Nanobody variants against a putative quinol monooxygenase from Shimia

The starting design is a nanobody (VHH) that sits across a helical surface and a neighbouring strand of its target, a putative quinol monooxygenase from Shimia.

Starting design: EVQLVESGGGLVQPGGSLTLSCAASGSIADFFLLAWYRQAPGKKRELVAGIIGEIFKNYMDSVKGRFTISRDNAKNSVYLQMNSLRAEDTAVYYCAAQEFENGETVYWGQGTLVTVSS

Target: MTVTIMASFYLGSPNRTRVREGLLQLARRVLNEQNCLRFDIHTGTDDPGQFILFHRWESRRDWQLFLNSDALHAFQDLFEDGVTDLVIKELTPHFVPTAASSVHAR

The two are predicted to dock like this:
């Protein structure tokens, strides 16, 4: 059963650009090398310090492996400055059926 | 249900140190988030430090370099080492956790008071 995660946090300047680029690299790595189905990175339109991530894994095991992975560990050095307002929440997705839904159901 | 019990709070002088402990009733290997929060009188509860998974740590700016969060899976415990304490660190400190199997639920301890006063 797939697992859908929302993570939200605030990051003060000056590390915002470095963290965003690091998250993009992390997303590329896990989408290629791990059972990651989705890894989307958002920042607030009027609040560039607000980060919101949506990611989905093939299984709960794959999510757990990601959280303990060398990929995530290597990313930690970019978080030398403090993170505030951290929320991590598992979500239950409710997909809208479409003619092409089999392609996006994962 | 998971229970979390904090200990180690107390009265300490500015510049002093304390170690807070949080003992879990189950295995902490089952949690994807382990964290310490604090709440001072008249203030909102704020995140002090967190561990995501086994290795990813974060700290609020005002405690970086002074506080260290750690976990010990064998003892089912989470620790907050607090050094160079300041008056503004006075608060009730809460342990919080979220499980892999039920990531919508946050478990909270009852809190332990830290008072930094000369």
């Amino acid at each position: 059963m797939t697992v859908t995660i929302m993570a939200s946090f605030y990051l003060g300047s000056p590390n915002r650009t470095r963290v965003r680029e690091g998250l993009l690299q992390l997303a590329r790595r896990v989408l290629n090398e791990q059972n990651c189905l989705r890894f989307d990175i958002h920042t607030g339109t009027d609040d560039p310090g607000q980060f919101i991530l949506f990611h989905r894994w093939e299984s709960r095991r794959d999510w757990q492996l990601f959280l303990n992975s060398d990929a995530l560990h290597a990313f930690q050095d970019l978080f030398e400055d403090g993170v505030t307002d951290l929320v991590i929440k598992e979500l239950t997705p409710h997909f809208v059926p479409t003619a092409a839904s089999s392609v996006h159901a994962r | 249900e998971v229970q979390l019990v904090e200990s180690g709070g107390g009265l300490v002088q500015p510049g002093g140190s304390l170690t807070l402990s949080c003992a879990a009733s189950g295995s902490i290997a089952d949690f994807f988030l382990l964290a310490w929060y604090r709440q001072a009188p008249g203030k909102k509860r704020e995140l002090v430090a967190g561990i995501i998974g086994e290795i990813f740590k974060n700290y609020m700016d005002s405690v970086k370099g002074r506080f260290t969060i750690s976990r010990d899976n064998a003892k089912n415990s989470v620790y907050l080492q607090m050094n160079s304490l300041r008056a503004e660190d006075t608060a009730v400190y809460y342990c919080a956790a979220q499980e892999f199997e039920n990531g919508e639920t946050v478990y909270w301890g009852q809190g332990t008071l830290v008072t930094v006063s000369s």

Numbering is sequential along each chain and follows no antibody scheme. Binder F32 in CDR1 rests on target W63, L67 and I88, while F100 in CDR3 lies against W63, Q64 and L67. In CDR2, binder F56 nestles among target L72, F75, Q76 and F79. Binder E101 forms a salt bridge with target R60, and framework residues reach the target loop around E80.

All structures and outcomes here are computed predictions, unconfirmed by experiment. Each variant is built on and compared with the incumbent, the best design so far.

The pair F32L and F56L is classified as strongly affinity-reducing in the prediction. Both binder rings, F32 on target W63, L67 and I88 and F56 on L72, F75, Q76 and F79, give way to a smaller, branched side chain. Leucine may cover these largely hydrophobic patches less well, but the variant has no reliable placement to show it.

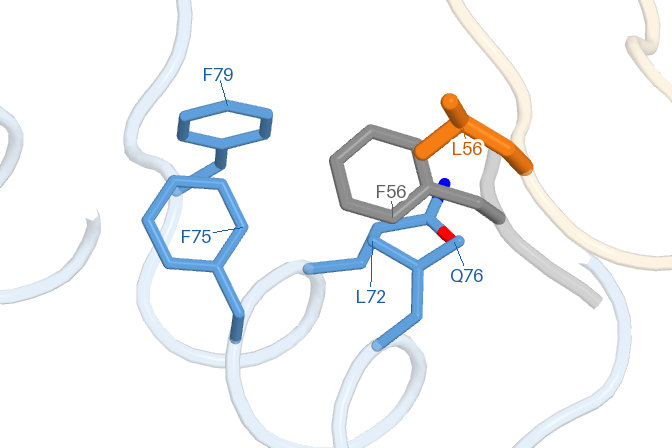
F56L is shown with target L72, F75, Q76 and F79, with the old side chain in gray, the new one in orange and target residues in blue. Each close-up shows one of several predicted models, with close polar atoms joined by dashes; the text goes by what most predictions agree on, which may be fewer bonds.

L33Q with E54Q versus the incumbent, in predicted binding: a large advantage to the incumbent. Binder L33 has no stable target contact, while E54 leans on target N68 and hydrogen bonds to it through the binder backbone. The variant's position is uncertain. Glutamine could keep a backbone bond, so one possibility is that a polar residue at 33 unsettles the binder's own packing.

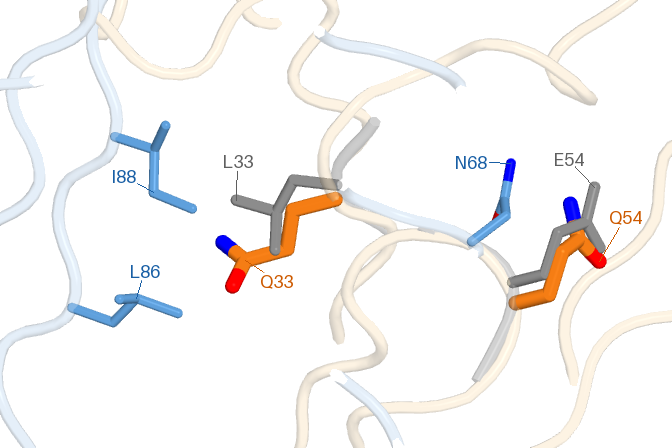
E54Q and L33Q are laid onto the earlier design's pose, beside target N68, L86 and I88.

With F32L and G53P, predicted binding weakens sharply. Binder F32 loses the ring that covers target W63, L67 and I88, and G53, which only grazes L67 and N68, becomes rigid. Proline cannot adopt many backbone shapes open to glycine and may distort CDR2, though no dependable complex emerges and either mutation could be responsible.

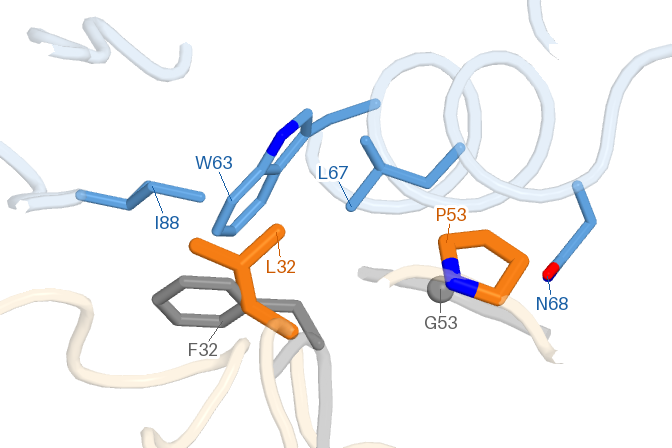
F32L and G53P are overlaid on the earlier design's pose, with target W63, L67, N68 and I88.

Carrying I55G and F100Y, the binder is predicted to bind worse than the incumbent. Glycine removes the binder side chain that rests on target H73, and tyrosine adds a hydroxyl to the ring beside W63, Q64 and L67. The variant cannot be placed with confidence, and the two effects cannot be separated.

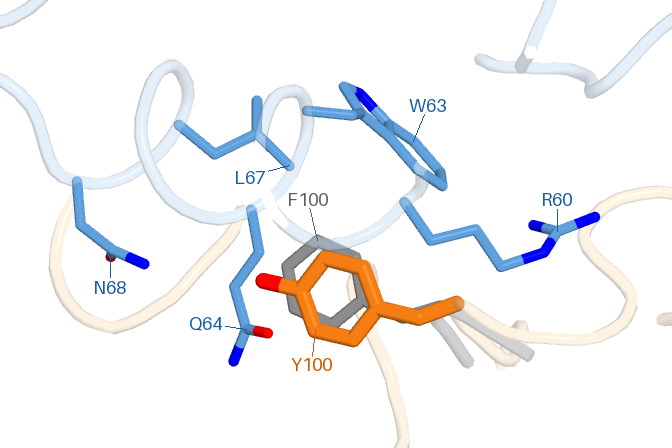
F100Y is shown with target R60, W63, Q64, L67 and N68.

Relative to the incumbent, F100Y with G103P makes a far better predicted binder. Binder Y100 keeps the ring contacts and the backbone hydrogen bond to target R60, and adds a hydrogen bond to N68. Where G103 only brushed the target strand, P103 lies against W63 and E90 and may stiffen CDR3. Binder E101 also settles against R60, while I52 leaves I88. Since F100Y fared worse alongside I55G, its partner evidently matters. Both mutations carry forward.

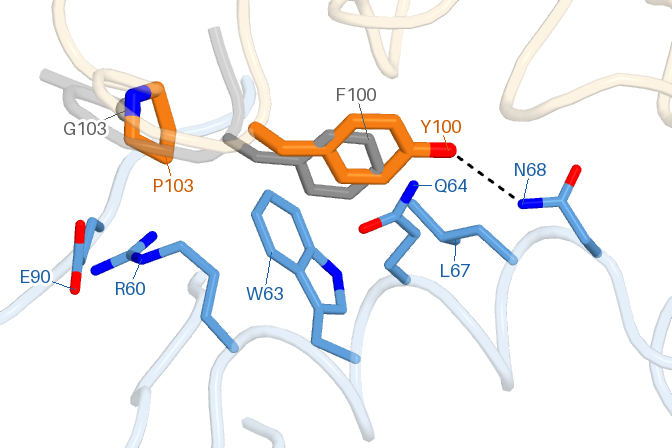
F100Y and G103P are shown with target R60, W63, Q64, L67, N68 and E90.

The pair E54D and Y59P is classified as greatly reducing predicted affinity. Aspartate shortens the binder side chain lying on target N68. Binder Y59 only skims D81, G82 and V83 in the incumbent, so any harm from proline may come through the backbone, which it constrains and deprives of an amide hydrogen. The variant's own contacts are unresolved.

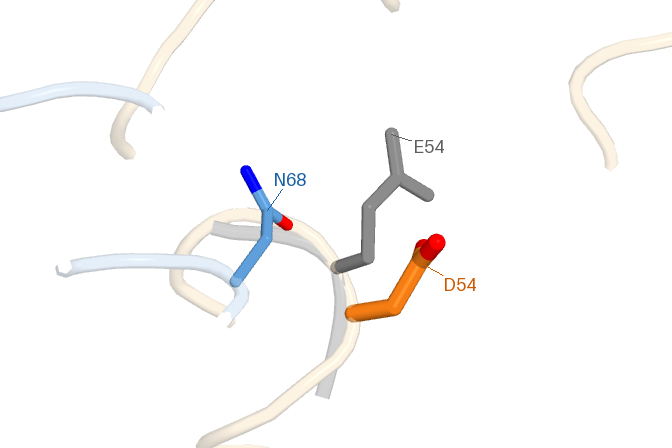
E54D is laid onto the earlier design's pose, beside target N68.

F56I with E104K versus the incumbent: a wide advantage to the incumbent in modelled binding. Binder I56 still reaches target L72, Q76 and F79 but misses F75, and K104 loses the hydrogen bond that glutamate made to the E90 backbone. Elsewhere, binder I52 gains L86 and D61 loses its bond to G82. A less well filled helical patch and a looser hold on the strand could both contribute.

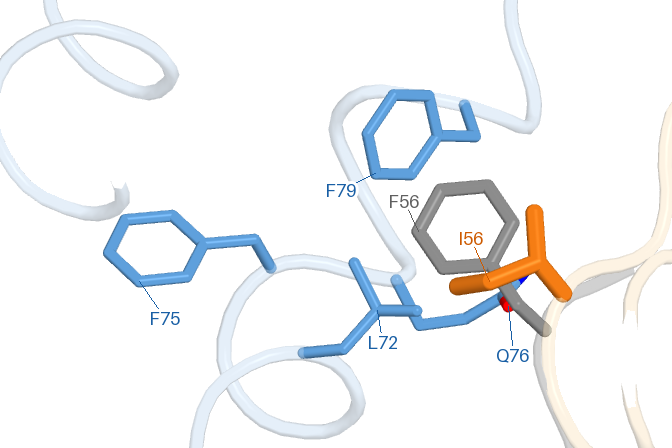
F56I is shown with target L72, F75, Q76 and F79.

With F56H and E101Y, computed binding falls steeply. Histidine offers a smaller, more polar ring to target L72, F75 and F79, and tyrosine lacks the charge that pairs binder E101 with target R60. Either change is a plausible cost, although the prediction gives no trustworthy arrangement of the two chains.

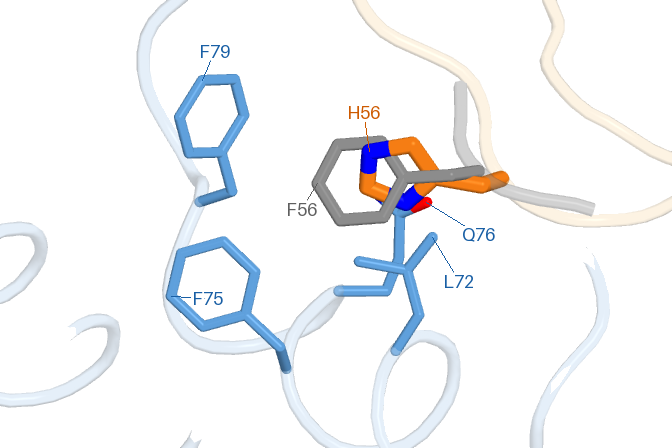
F56H is overlaid on the earlier design's pose, with target L72, F75, Q76 and F79.

Carrying F32V and F56S, the binder is expected to bind worse than the incumbent. Binder V32 keeps target W63 but falls short of L67 and I88, and S56 trades the ring's packing for a hydrogen bond to Q76. Binder I52 picks up L86, while N58 loses its bond to the V83 backbone. Reduced hydrophobic coverage is the likely cost, though the contacts do not clearly explain why it is milder than for some more conservative mutations.

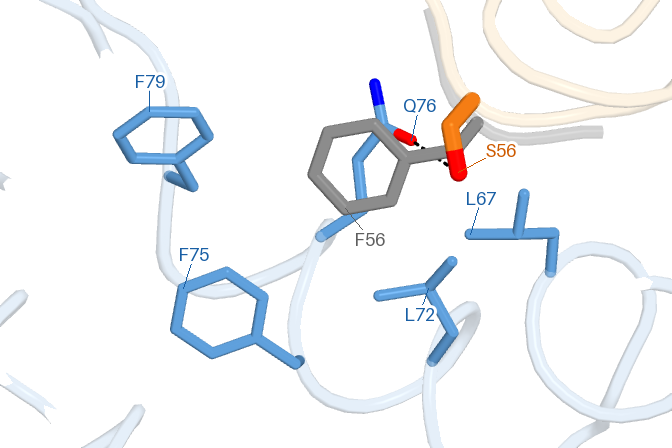
F56S is shown with target L67, L72, F75, Q76 and F79.

Relative to the incumbent, I55R with K57L yields a better binder in the prediction. Binder R55 stays on target H73 and adds a salt bridge to D70 and hydrogen bonds to the backbones of N68 and S69, a good chemical match for its long, positive side chain. Binder position 57 bonds to Q76 through its own backbone, and leucine preserves this. Y100 loses its contact with target L67. Neither mutation is tested alone, and both carry forward.

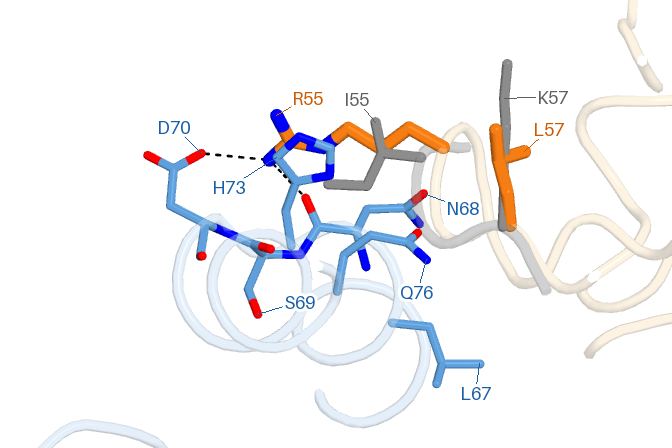
I55R and K57L are shown with target L67, N68, S69, D70, H73 and Q76.

The pair F32L and F56L, applied to this incumbent, is classified as strongly affinity-reducing by computation. Binder L32 retains only target W63, and L56 finds no lasting contact. Y100 regains L67, but binder L47 leaves L86 and R55 loses its links to N68 and D70. This suggests that the rings also help hold other binder residues in place.

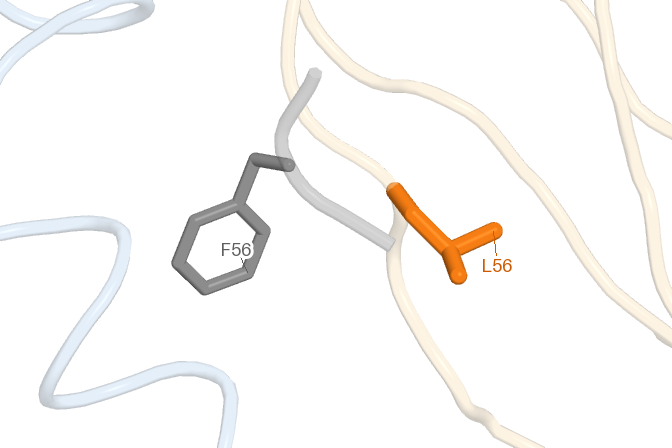
F56L is shown with the old binder laid onto the new pose and no target residue drawn.

R55G with L57T versus the incumbent, in predicted binding: a large advantage to the incumbent. Binder G55 merely brushes target H73 and Q76, giving up the arginine's packing and its bonds to N68, S69 and D70. T57 keeps the backbone bond to Q76. The contacts point to the missing side chain at 55, though a cost from threonine is not excluded.

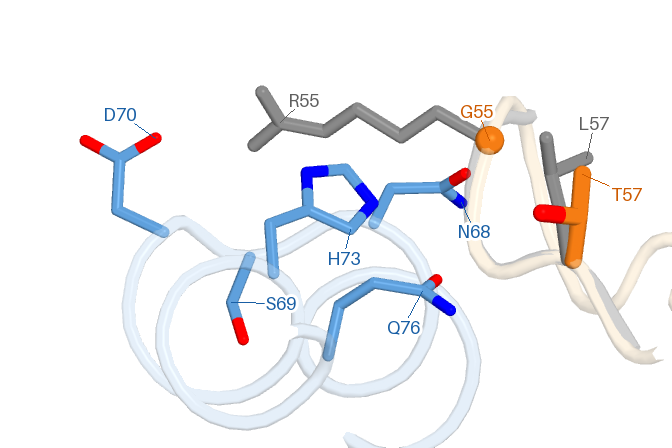
R55G and L57T are shown with target N68, S69, D70, H73 and Q76.

With N58F and E104N, predicted binding improves. Binder position 58 gives up target G82 and a hydrogen bond to the V83 backbone, and instead lays a ring on hydrophobic L86. N104, like the glutamate, rests on K89 and bonds to the E90 backbone. Binder E101 keeps its salt bridge to R60 but no longer packs against it. The gain may reflect the new nonpolar contact, less negative charge beside target E90, or both. The pair carries forward.

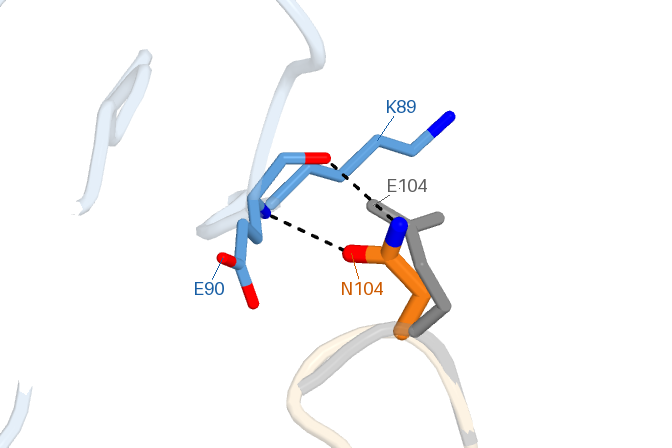
E104N is shown with target K89 and E90.

The pair Y100H and N104H is classified as sharply lowering modelled affinity. Binder H100 keeps its backbone bond to target R60 and both touches and hydrogen bonds to Q64, but it loses W63 and N68. H104 holds neither K89 nor E90. CDR3 thus appears to loosen on the helix and the strand at once.

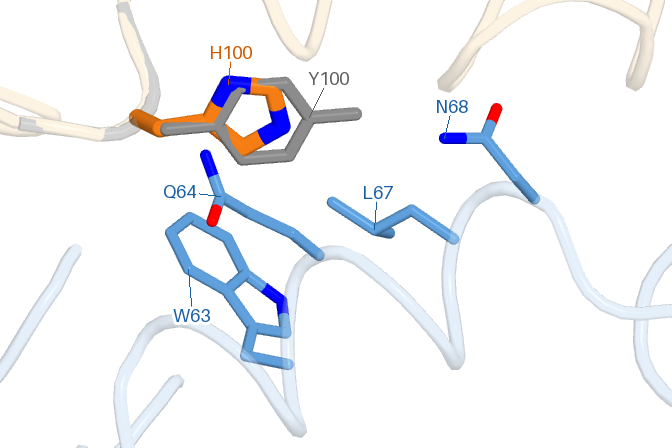
Y100H is shown with target W63, Q64, L67 and N68.

L57I with Y100D versus the incumbent: computed binding heavily favors the incumbent. Aspartate replaces the binder ring on target W63 and Q64 with a short, charged group that is costly to bury. Isoleucine could in principle keep the backbone bond to Q76, so position 100 is the likelier cause, but there is no reliable complex to check this against.

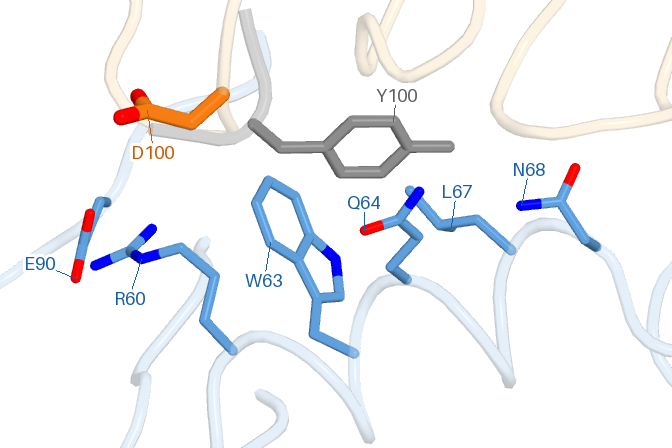
Y100D is laid onto the earlier design's pose, with target R60, W63, Q64, L67, N68 and E90.

With E54Q and L57H, predicted binding holds about steady, and the incumbent stays. Both binder residues keep their backbone hydrogen bonds, to target N68 and Q76 respectively, which may explain the tolerance. Q54 stops packing against N68, and binder K64 gains contact with D81. The result also suggests that L33Q was the main liability when paired with E54Q, although that background was different.

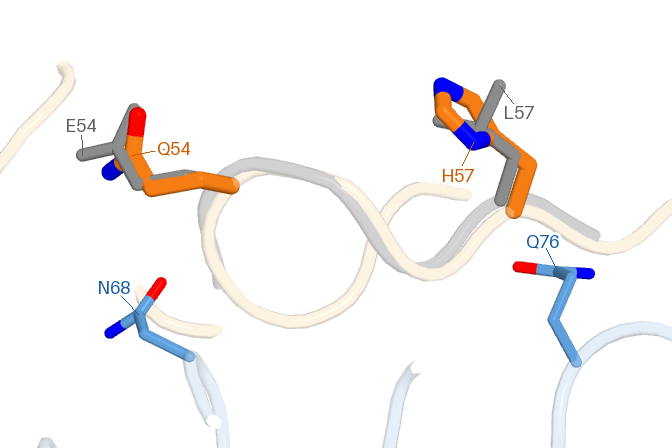
E54Q and L57H are shown with target N68 and Q76.

Carrying I52W and G53I, the binder is predicted to bind far worse than the incumbent. Binder position 52 moves from target L67 to L86 and I88, while I53 and Y100 now press on L67. The whole binder shifts, with F32 losing L67 and both E54 and R55 losing hydrogen bonds to N68. The added bulk probably pushes CDR2 out of its seat.

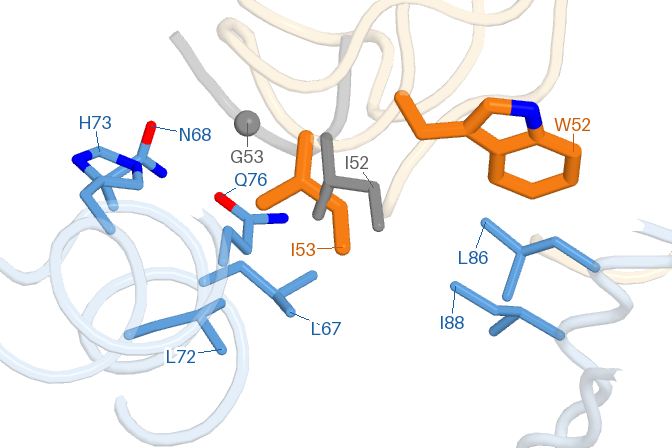
I52W and G53I are shown with target L67, N68, L72, H73, Q76, L86 and I88.

Relative to the incumbent, A29I with R55N makes a roughly equivalent predicted binder, and neither mutation is kept. Binder position 29 hardly reaches target Q64 with either residue. N55 stays on H73 but lacks the arginine's bonds to N68, S69 and D70. Unless A29I compensates, those bonds matter less than they appear to, and K57L may have contributed to the earlier gain.

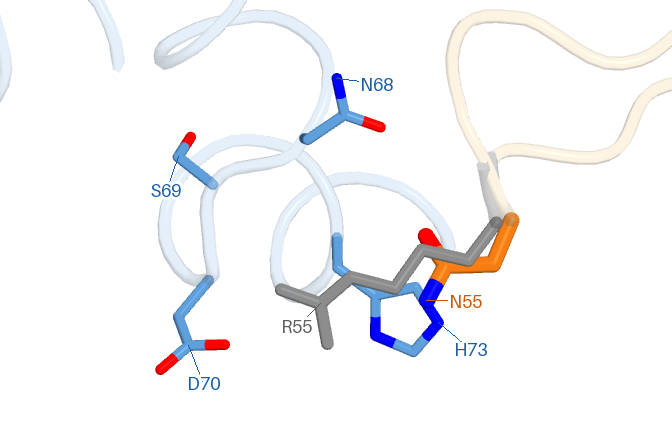
R55N is shown with target N68, S69, D70 and H73.

The top-ranked design carries I55R, K57L, N58F, F100Y, G103P and E104N. It is predicted to bind far better than the starting design, and its interface is modelled with confidence.

Final design: EVQLVESGGGLVQPGGSLTLSCAASGSIADFFLLAWYRQAPGKKRELVAGIIGERFLFYMDSVKGRFTISRDNAKNSVYLQMNSLRAEDTAVYYCAAQEYENPNTVYWGQGTLVTVSS

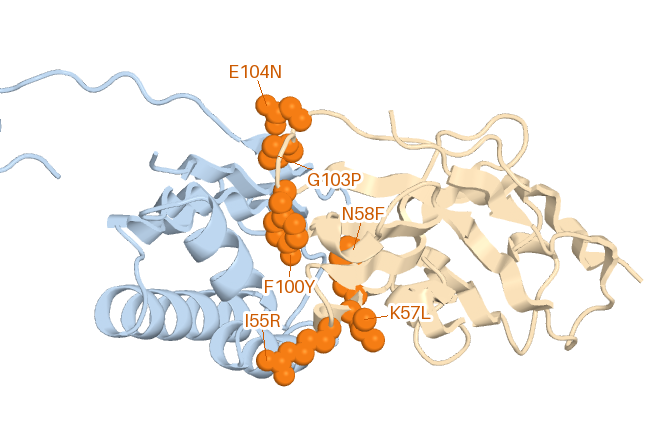
The whole final complex is shown with the target in pale blue, the binder in pale orange and the side chains that differ from the start as orange spheres.

Because mutations come in pairs, preferences at single positions are inferences. The predictions favor an aromatic core on the binder: phenylalanine at 32 over target W63, L67 and I88, phenylalanine at 56 among L72, F75, Q76 and F79, and a large ring at 100 against W63 and Q64, best as tyrosine together with proline at 103. They also favor phenylalanine at 58 on target L86, combined with a neutral asparagine at 104 that bonds to the E90 backbone.

Around this core, the better designs keep binder E101 paired with target R60 and a side chain at 55 that reaches H73, such as arginine or asparagine. Binder positions 54 and 57 hydrogen bond through their backbones and accept some variation. The predictions argue against shrinking the rings at 32, 56 and 100, glycine at 55, proline at 53 or 59, glutamine at 33, lysine or histidine at 104, and extra bulk at 52 and 53.